The target is a LysR family helix-turn-helix regulatory protein from Stella.

Target sequence: MSDMDLRQQLRYRTLAAFRLTVETRSATRAAEVLGITQPAVSQLLAGLERAVGFQLFSRGAGRRLEPTGEARLLLEHVSRVLDAMGGLERLAKSLAGAEGRLEDRPIGTPRAWHQQPAE

Starting minibinder: SEAEEEMREAEELYEEFKEFLSILKDSMVDEAEEIARELIEVARSNPEVRRRLIEFLKRFIKHFRGFMRFLLGRR

Modelled complex:
Amino acid sequence: MSDMDLRQQLRYRTLAAFRLTVETRSATRAAEVLGITQPAVSQLLAGLERAVGFQLFSRGAGRRLEPTGEARLLLEHVSRVLDAMGGLERLAKSLAGAEGRLEDRPIGTPRAWHQQPAE
Amino acid sequence: SEAEEEMREAEELYEEFKEFLSILKDSMVDEAEEIARELIEVARSNPEVRRRLIEFLKRFIKHFRGFMRFLLGRR
Repeated sequence: MSDMDLRQQLRYRTLAAFRLTVETRSATRAAEVLGITQPAVSQLLAGLERAVGFQLFSRGAGRRLEPTGEARLLLEHVSRVLDAMGGLERLAKSLAGAEGRLEDRPIGTPRAWHQQPAE
Repeated sequence: SEAEEEMREAEELYEEFKEFLSILKDSMVDEAEEIARELIEVARSNPEVRRRLIEFLKRFIKHFRGFMRFLLGRR
């Protein structure tokens, strides 16, 4: 897999969609949380599967999505990166309360993380 | 001085943080870069902000390096 293919599929939204799909066992529910369509979630996950070279989900008993063993390992890394990104938001938020300065947008929240209306 | 050394460290970590953010490529990441840049400027005169920013940058970089090693090691 080329470095360019990996970079094209490692978007923040793709990683968020992956984590939400594992947590909910449902691409439909992940789509609802993200405010995008279920086909868009499926497309993001398919791209991630191509980039990493293994399947992320299979169908278990009762037709629910089941994370594969590889997906569970990937999730641990994804969660650490996404949770660390959340730390930046928390730091900025604590300073907004003490310093008063990121006032042109939701306090302590990066604009991209909150200010994604149906654009 | 200790403050100058800490700011030099924070600036070096910030440059590495930007390199990793360029891999993630979307508009949410652009906002994260801008916020970190603004925090660098506050850190010049605020030791508590400086310390907390260094802690954040070190943690993010550690986890992102682990993530990339996992991904590249499976090719």

All structures and outcomes here are computed predictions, not measurements.

Problem: Binder R52 touches target L91 and hydrogen-bonds to S94; binder A36 and L72 graze the target, and N46 makes no steady contact. Is A36Q/N46M/R52V/L72M predicted to outperform the starting design at binding?

Solution: No, it underperforms badly, so the start remains the parent, the best design so far. V52 still touches target L91 but cannot hydrogen-bond to S94, one possible cost among the four substitutions.

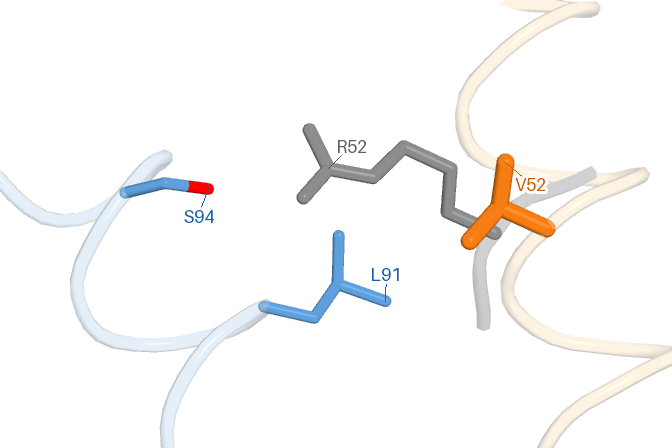
R52V beside target L91 and S94, with the old side chain gray, the new orange and target residues blue. Only one of the repeated predictions is pictured each time, with dashes for its possible hydrogen bonds; some don't hold up in repeat predictions, and the text doesn't count them.

Problem: Binder F67 nestles among target L10, L15, H77, V78 and V81, while K25 brushes target R7 and R11. Would K25G/F67H be expected to outcompete the parent?

Solution: No, it would plausibly lose by far. H67 hydrogen-bonds to target H77 but leaves the nonpolar residues, which probably prefer a hydrophobic partner. G25 gains a backbone hydrogen bond to target R11, yet may loosen its loop.

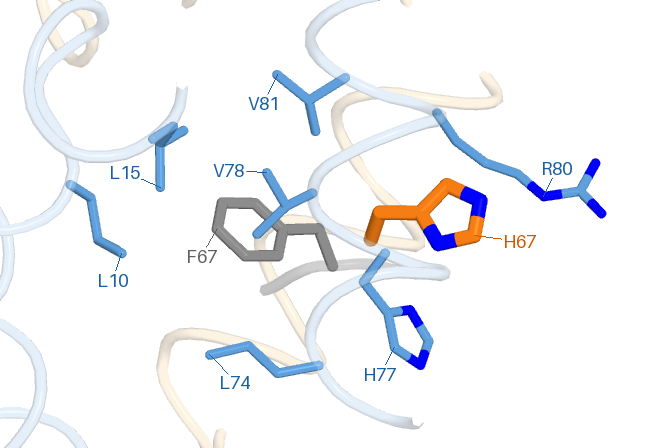
F67H among target L10, L15, H77 and V81.

Problem: Binder E31 pairs with target R105, L39 touches target L91 and L95, F60 covers target A84 and M85, and S27 has no steady partner. Does S27V/E31N/L39M/F60V improve predicted affinity?

Solution: No, it drops sharply. The variant cannot be placed reliably on the target, so contacts offer no explanation.

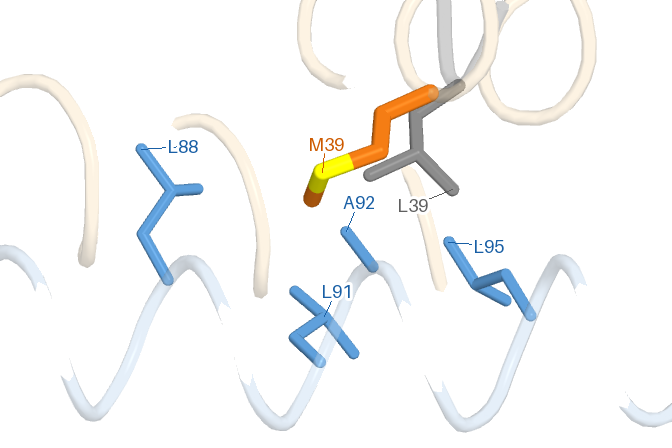
L39M with target L88, L91, A92 and L95.

Problem: Binder loop residue D26 hydrogen-bonds to the backbone of target Y12 and R13, L53 touches target L91, and F56 meets target G87 and L88. Say we introduce D26S/L53M/F56T. Gain, loss or no real change in modelled binding?

Solution: Loss. T56 retains its neighbours, but S26 gives up the hydrogen bonds and M53 only grazes target L91; either could be responsible.

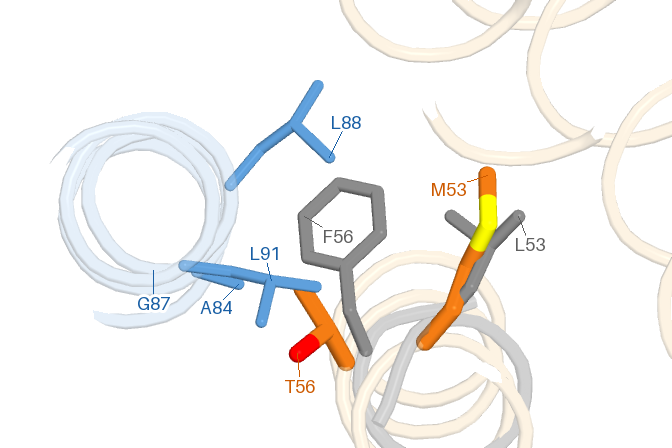
F56T and L53M near target G87, L88 and L91.

Problem: Binder E31 pairs with target R105, L39 meets target L91 and L95, H63 touches target R80, and R75 holds target M1. Is E31K/L39F/H63N/R75Y predicted to outperform the parent?

Solution: No, it underperforms. F39 adds target L88 and A92, N63 hydrogen-bonds to the backbone of target R80, Y75 moves to target L6, A51 and V52, and K31 loses the salt bridge. These mixed changes identify no clear cause.

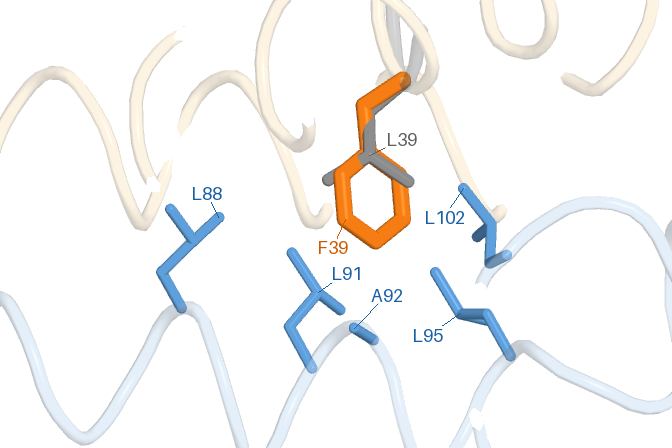
L39F among target L88, L91, A92 and L95.

Problem: Binder L53 rests on target L91, while binder F17, E38 and M68 make only glancing contacts. Would F17W/E38R/L53E/M68N be expected to outcompete the parent?

Solution: No, it would plausibly lose heavily. W17 and R38 settle against target L88 and L102, respectively, but E53 puts charge beside target L91 and N68 leaves target L6 and L10. Polar side chains may suit those last three leucines poorly.

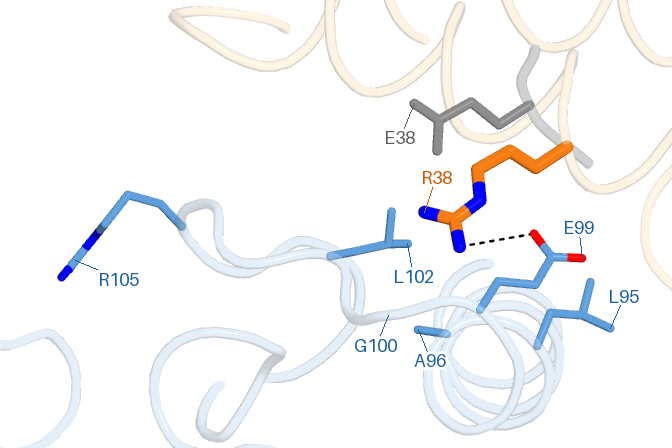
E38R near target E99, L102 and R105.

Problem: Binder M28 touches target Y12, A112 and W113, and F67 occupies the patch around target L10, H77 and V81. Does M28K/F67L improve predicted affinity?

Solution: Yes, it improves, and this variant becomes the parent. K28 keeps target Y12, and L67 keeps target H77 and V81. Binder F60 and H63 now reach target V81, so the smaller, still hydrophobic leucine may seat helix 3 better, though neither substitution is isolated.

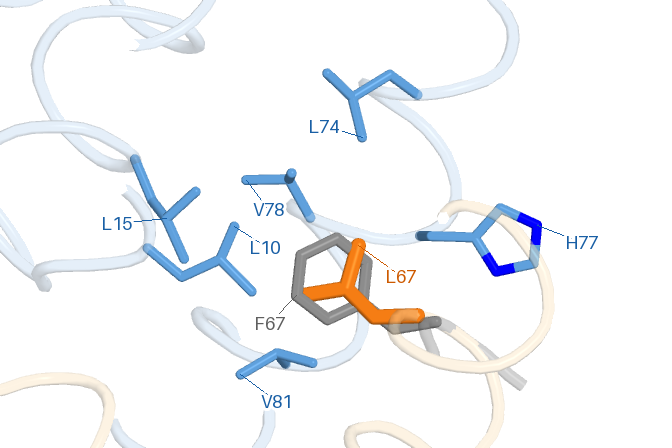
F67L among target L10, L15, H77 and V81.

Problem: Binder N46 lies in a loop without steady contact, and L53 now only brushes target L91. Say we introduce N46D/L53K. Gain, loss or no real change in computed binding?

Solution: Loss. Neither new residue holds the target. Leucine may support nonpolar packing near target L91 better than lysine, but the contacts say little.

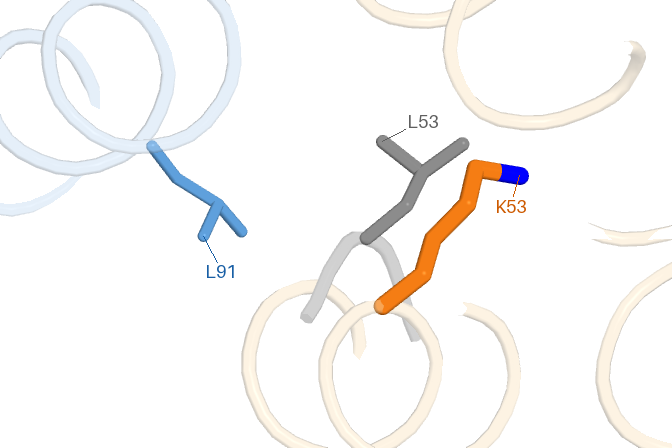
L53K beside target L91.

Problem: Binder I23 touches target R7 and L10, R52 meets target L91, H63 meets target R80 and V81, and R75 holds target M1 and D3. Is I23E/R52S/H63W/R75W predicted to outperform the parent?

Solution: No, it falls far short. S52 and W63 keep their partners, E23 forms a salt bridge with target R7 but leaves L10, and W75 detaches. The lost contacts may outweigh the new charge pair.

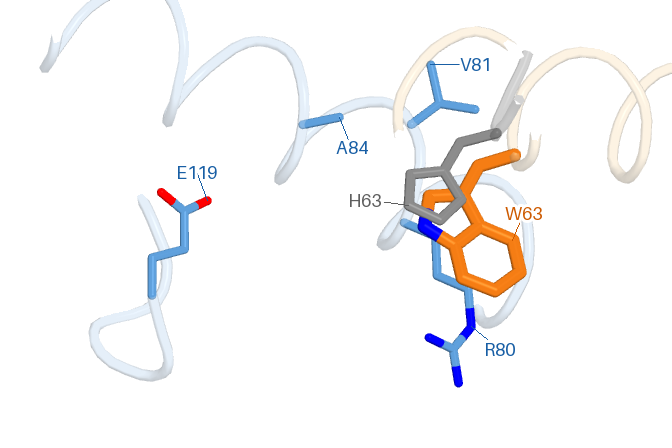
H63W beside target R80, V81 and A84.

Problem: Binder K25 grazes target R11, G66 grazes target H77, and L67 lies against target H77 and V81. Would K25G/G66N/L67R be expected to outcompete the parent?

Solution: No, it would plausibly lose by a wide margin, and no dependable binding geometry emerges. Burying arginine in a largely nonpolar patch is a possible cause.

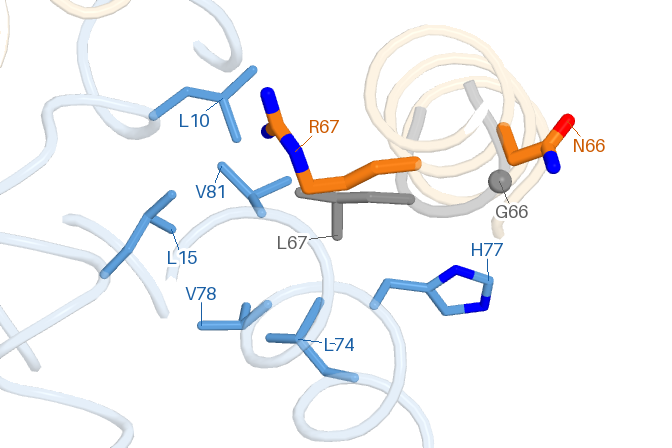
L67R and G66N near target L74, H77 and V81.

Problem: Binder I23 contacts target R7 and L10, F64 covers target V81, and E31 now lacks a steady partner. Does I23V/E31A/F64N improve predicted affinity?

Solution: No, it drops steeply. V23 no longer reaches target L10, and N64 scarcely meets target V81, suggesting that hydrophobic coverage matters here.

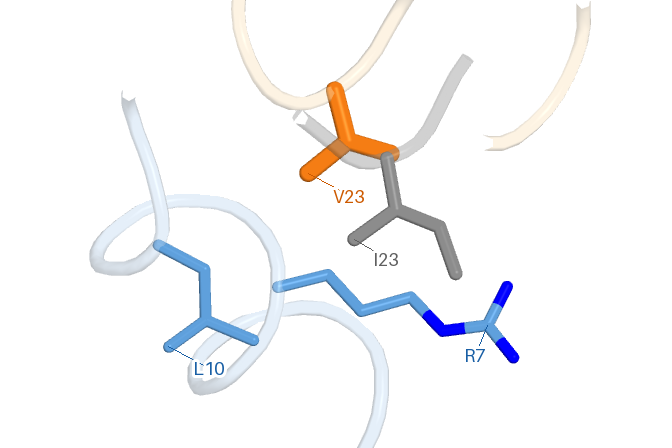
I23V beside target R7 and L10.

Problem: Binder A32 skims target M85 and L88, E38 pairs with target R105, and R75 holds target M1 and D3. Say we introduce A32I/E38Q/R75Q. Gain, loss or no real change in modelled binding?

Solution: Gain, and all three substitutions carry forward. I32 rests against target M85 and E89, and binder K28 gains a salt bridge to E89. This may outweigh the salt bridges lost at binder positions 38 and 75, especially as Q75 retains target M1.

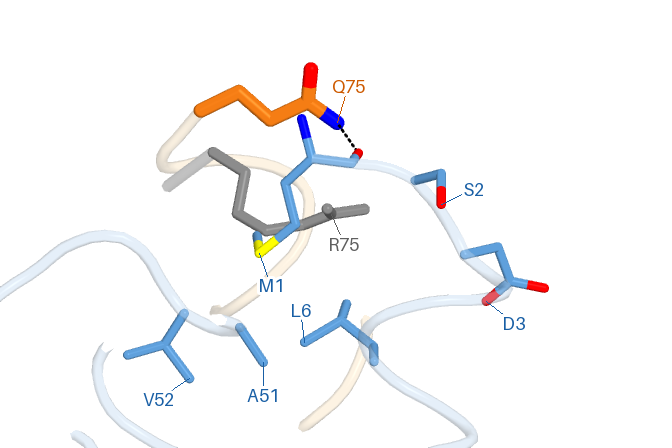
R75Q near target M1, D3 and L6.

Problem: Binder L21 and I32 adjoin target M85, F70 spans target F54, L73, L74 and H77, and Q75 holds target M1. Is L21Y/I32M/F70L/Q75L predicted to outperform the parent?

Solution: No, it underperforms greatly. Y21 and M32 touch target M85, but L70 keeps only target L74, L75 detaches, and binder K28 loses its salt bridge. Removing the broad aromatic contact probably contributes.

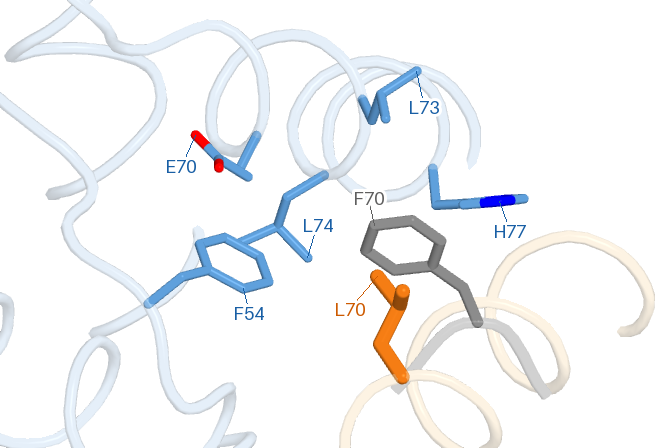
F70L among target F54, L73, L74 and H77.

Problem: Binder L24 shares a backbone hydrogen bond with target Y12, H63 and F64 meet target V81, and L71 touches target L6, L10, V52 and L74. Would L24M/H63F/F64L/L71R be expected to outcompete the parent?

Solution: Plausibly not; they look evenly matched, and the parent stays. M24 keeps the bond and packs more widely, F63 and L64 retain their partners, and R71 trades its packing for a salt bridge to target D3. Gains and losses may cancel.

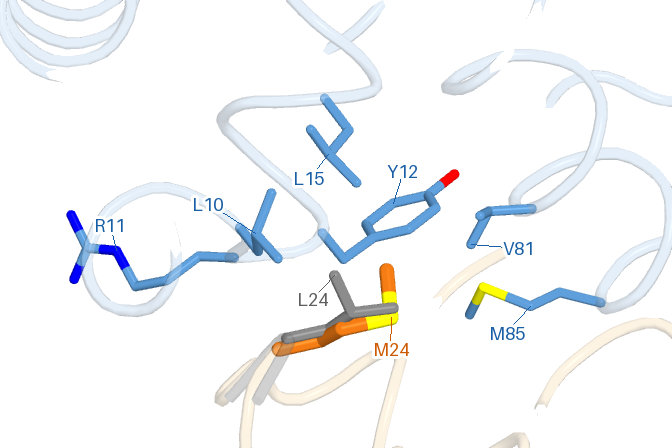
L24M among target L10, R11, Y12 and M85.

Problem: Binder F20 has no steady contact, V29 brushes target Y12, E31 sits near the like-charged target E89, and F56 covers target G87, L88 and L91. Does F20P/V29T/E31K/F56A improve predicted affinity?

Solution: Yes, it improves, giving a new parent. A56 keeps target L88, which binder L57 now also reaches; P20, T29 and K31 make little or no contact. Relief of charge repulsion or closer helix packing could help, but no substitution can be credited alone.

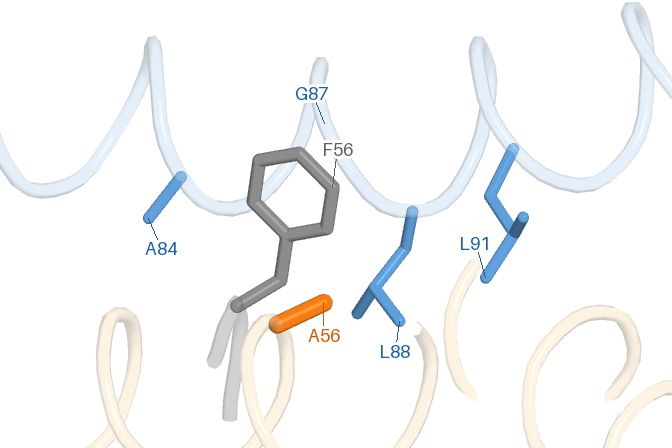
F56A beside target G87, L88 and L91.

Problem: Binder R52 leans on target L91, and R74 on target F54. Say we introduce R52E/R74K. Gain, loss or no real change in computed binding?

Solution: No real change, so the parent stays. Both contacts persist, suggesting that they depend on the side chains' carbon stems more than their tips.

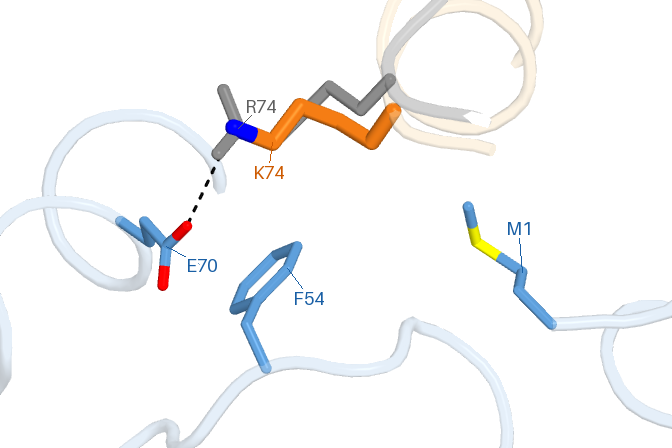
R74K near target M1, F54 and E70.

Problem: Binder K25 grazes target R11, K28 engages target Y12 and E89, L72 touches target L6, and R74 meets target F54. Is K25D/K28R/L72H/R74Y predicted to outperform the parent?

Solution: No, they perform alike, and nothing carries forward. R28 preserves the salt bridge and hydrogen-bonds to target Y12, Y74 adds target E70, and H72 loosens from target L6. The main interactions survive, which may explain the tie.

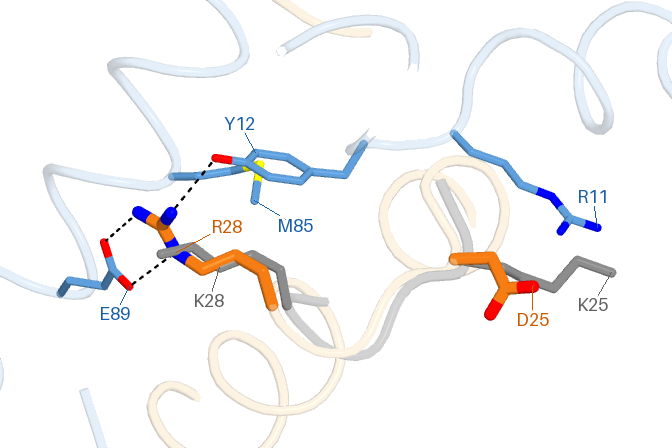
K28R and K25D near target R11, Y12 and E89.

Problem: Binder I32 contacts target M85 and E89, R74 touches target F54, and R59 and Q75 skim target A84 and M1, respectively. Would I32V/R59E/R74S/Q75R be expected to outcompete the parent?

Solution: Plausibly not; they look level, and the parent is retained. V32 keeps both partners, while the others make faint contacts at apparently tolerant edges.

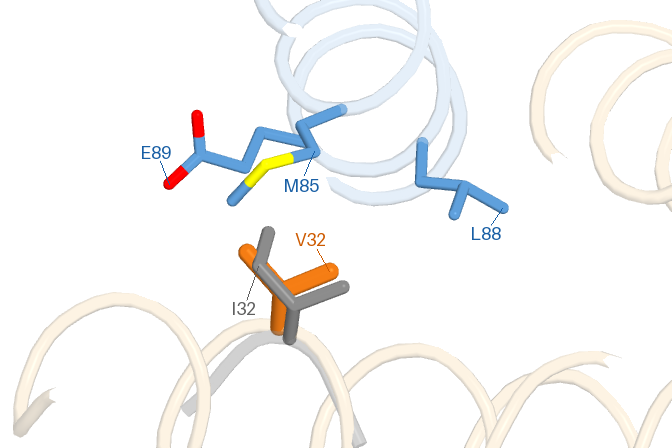
I32V beside target M85, L88 and E89.

Problem: Binder L24 hydrogen-bonds to target Y12, backbone to backbone, and R52 touches target L91. Does L24D/R52V improve predicted affinity?

Solution: No, it drops markedly. V52 keeps target L91, and D24 touches target R11 and bonds to the Y12 backbone, but binder D26 slips off that tyrosine. Aspartate may be costly in a spot that accommodates leucine or methionine, though R52V could contribute.

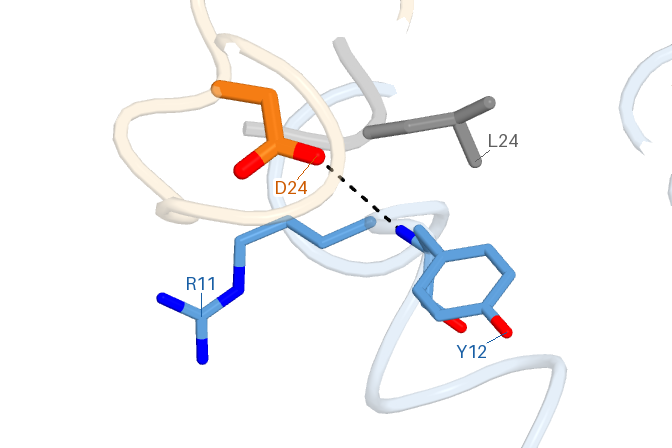
L24D beside target R11 and Y12, with the old binder laid onto the new pose.

The best design combines M28K/F67L, A32I/E38Q/R75Q and F20P/V29T/E31K/F56A. Its interface is confidently modelled, and it is predicted to bind far better than the start.

Final sequence: SEAEEEMREAEELYEEFKEPLSILKDSKTDKIEEIARQLIEVARSNPEVRRRLIEALKRFIKHFRGLMRFLLGRQ

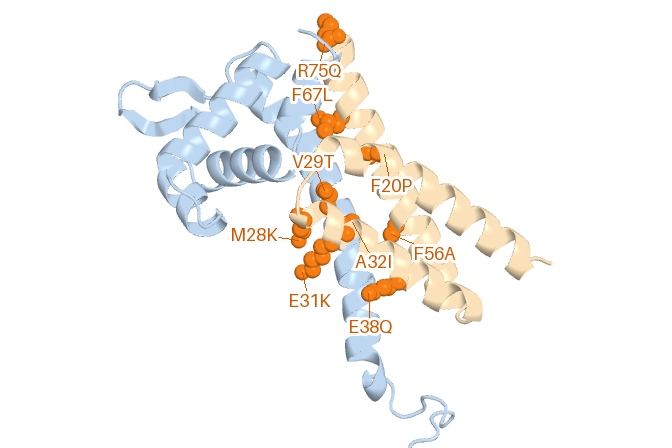
The final complex, with the target pale blue, the binder pale orange and side chains that differ from the start as orange spheres.

The predictions favor a hydrophobic face on binder helix 3. Binder F60, F64 and L67 surround target V81, aromatic F70 spans target L73, L74 and H77, and L71 covers target L6, L10 and V52. Bigger is not always better: leucine suffices at binder position 67, and alanine at 56, next to L57, against target L88. Farther along, binder L39 and V49 cover target L91 and L95, respectively.

They also favor leucine or methionine at binder position 24, with its backbone bonded to target Y12. Near target E89, they favor lysine or arginine at binder position 28, isoleucine or valine at 32, and perhaps no negative charge at 31. Binder position 74 tolerates varied side chains.

The predictions argue against histidine or arginine at binder position 67, asparagine at 64, aspartate at 24, glycine at 25, shrinking F70, and replacing I23 or L53. Each of these comes with other substitutions, so the individual penalties remain inferences.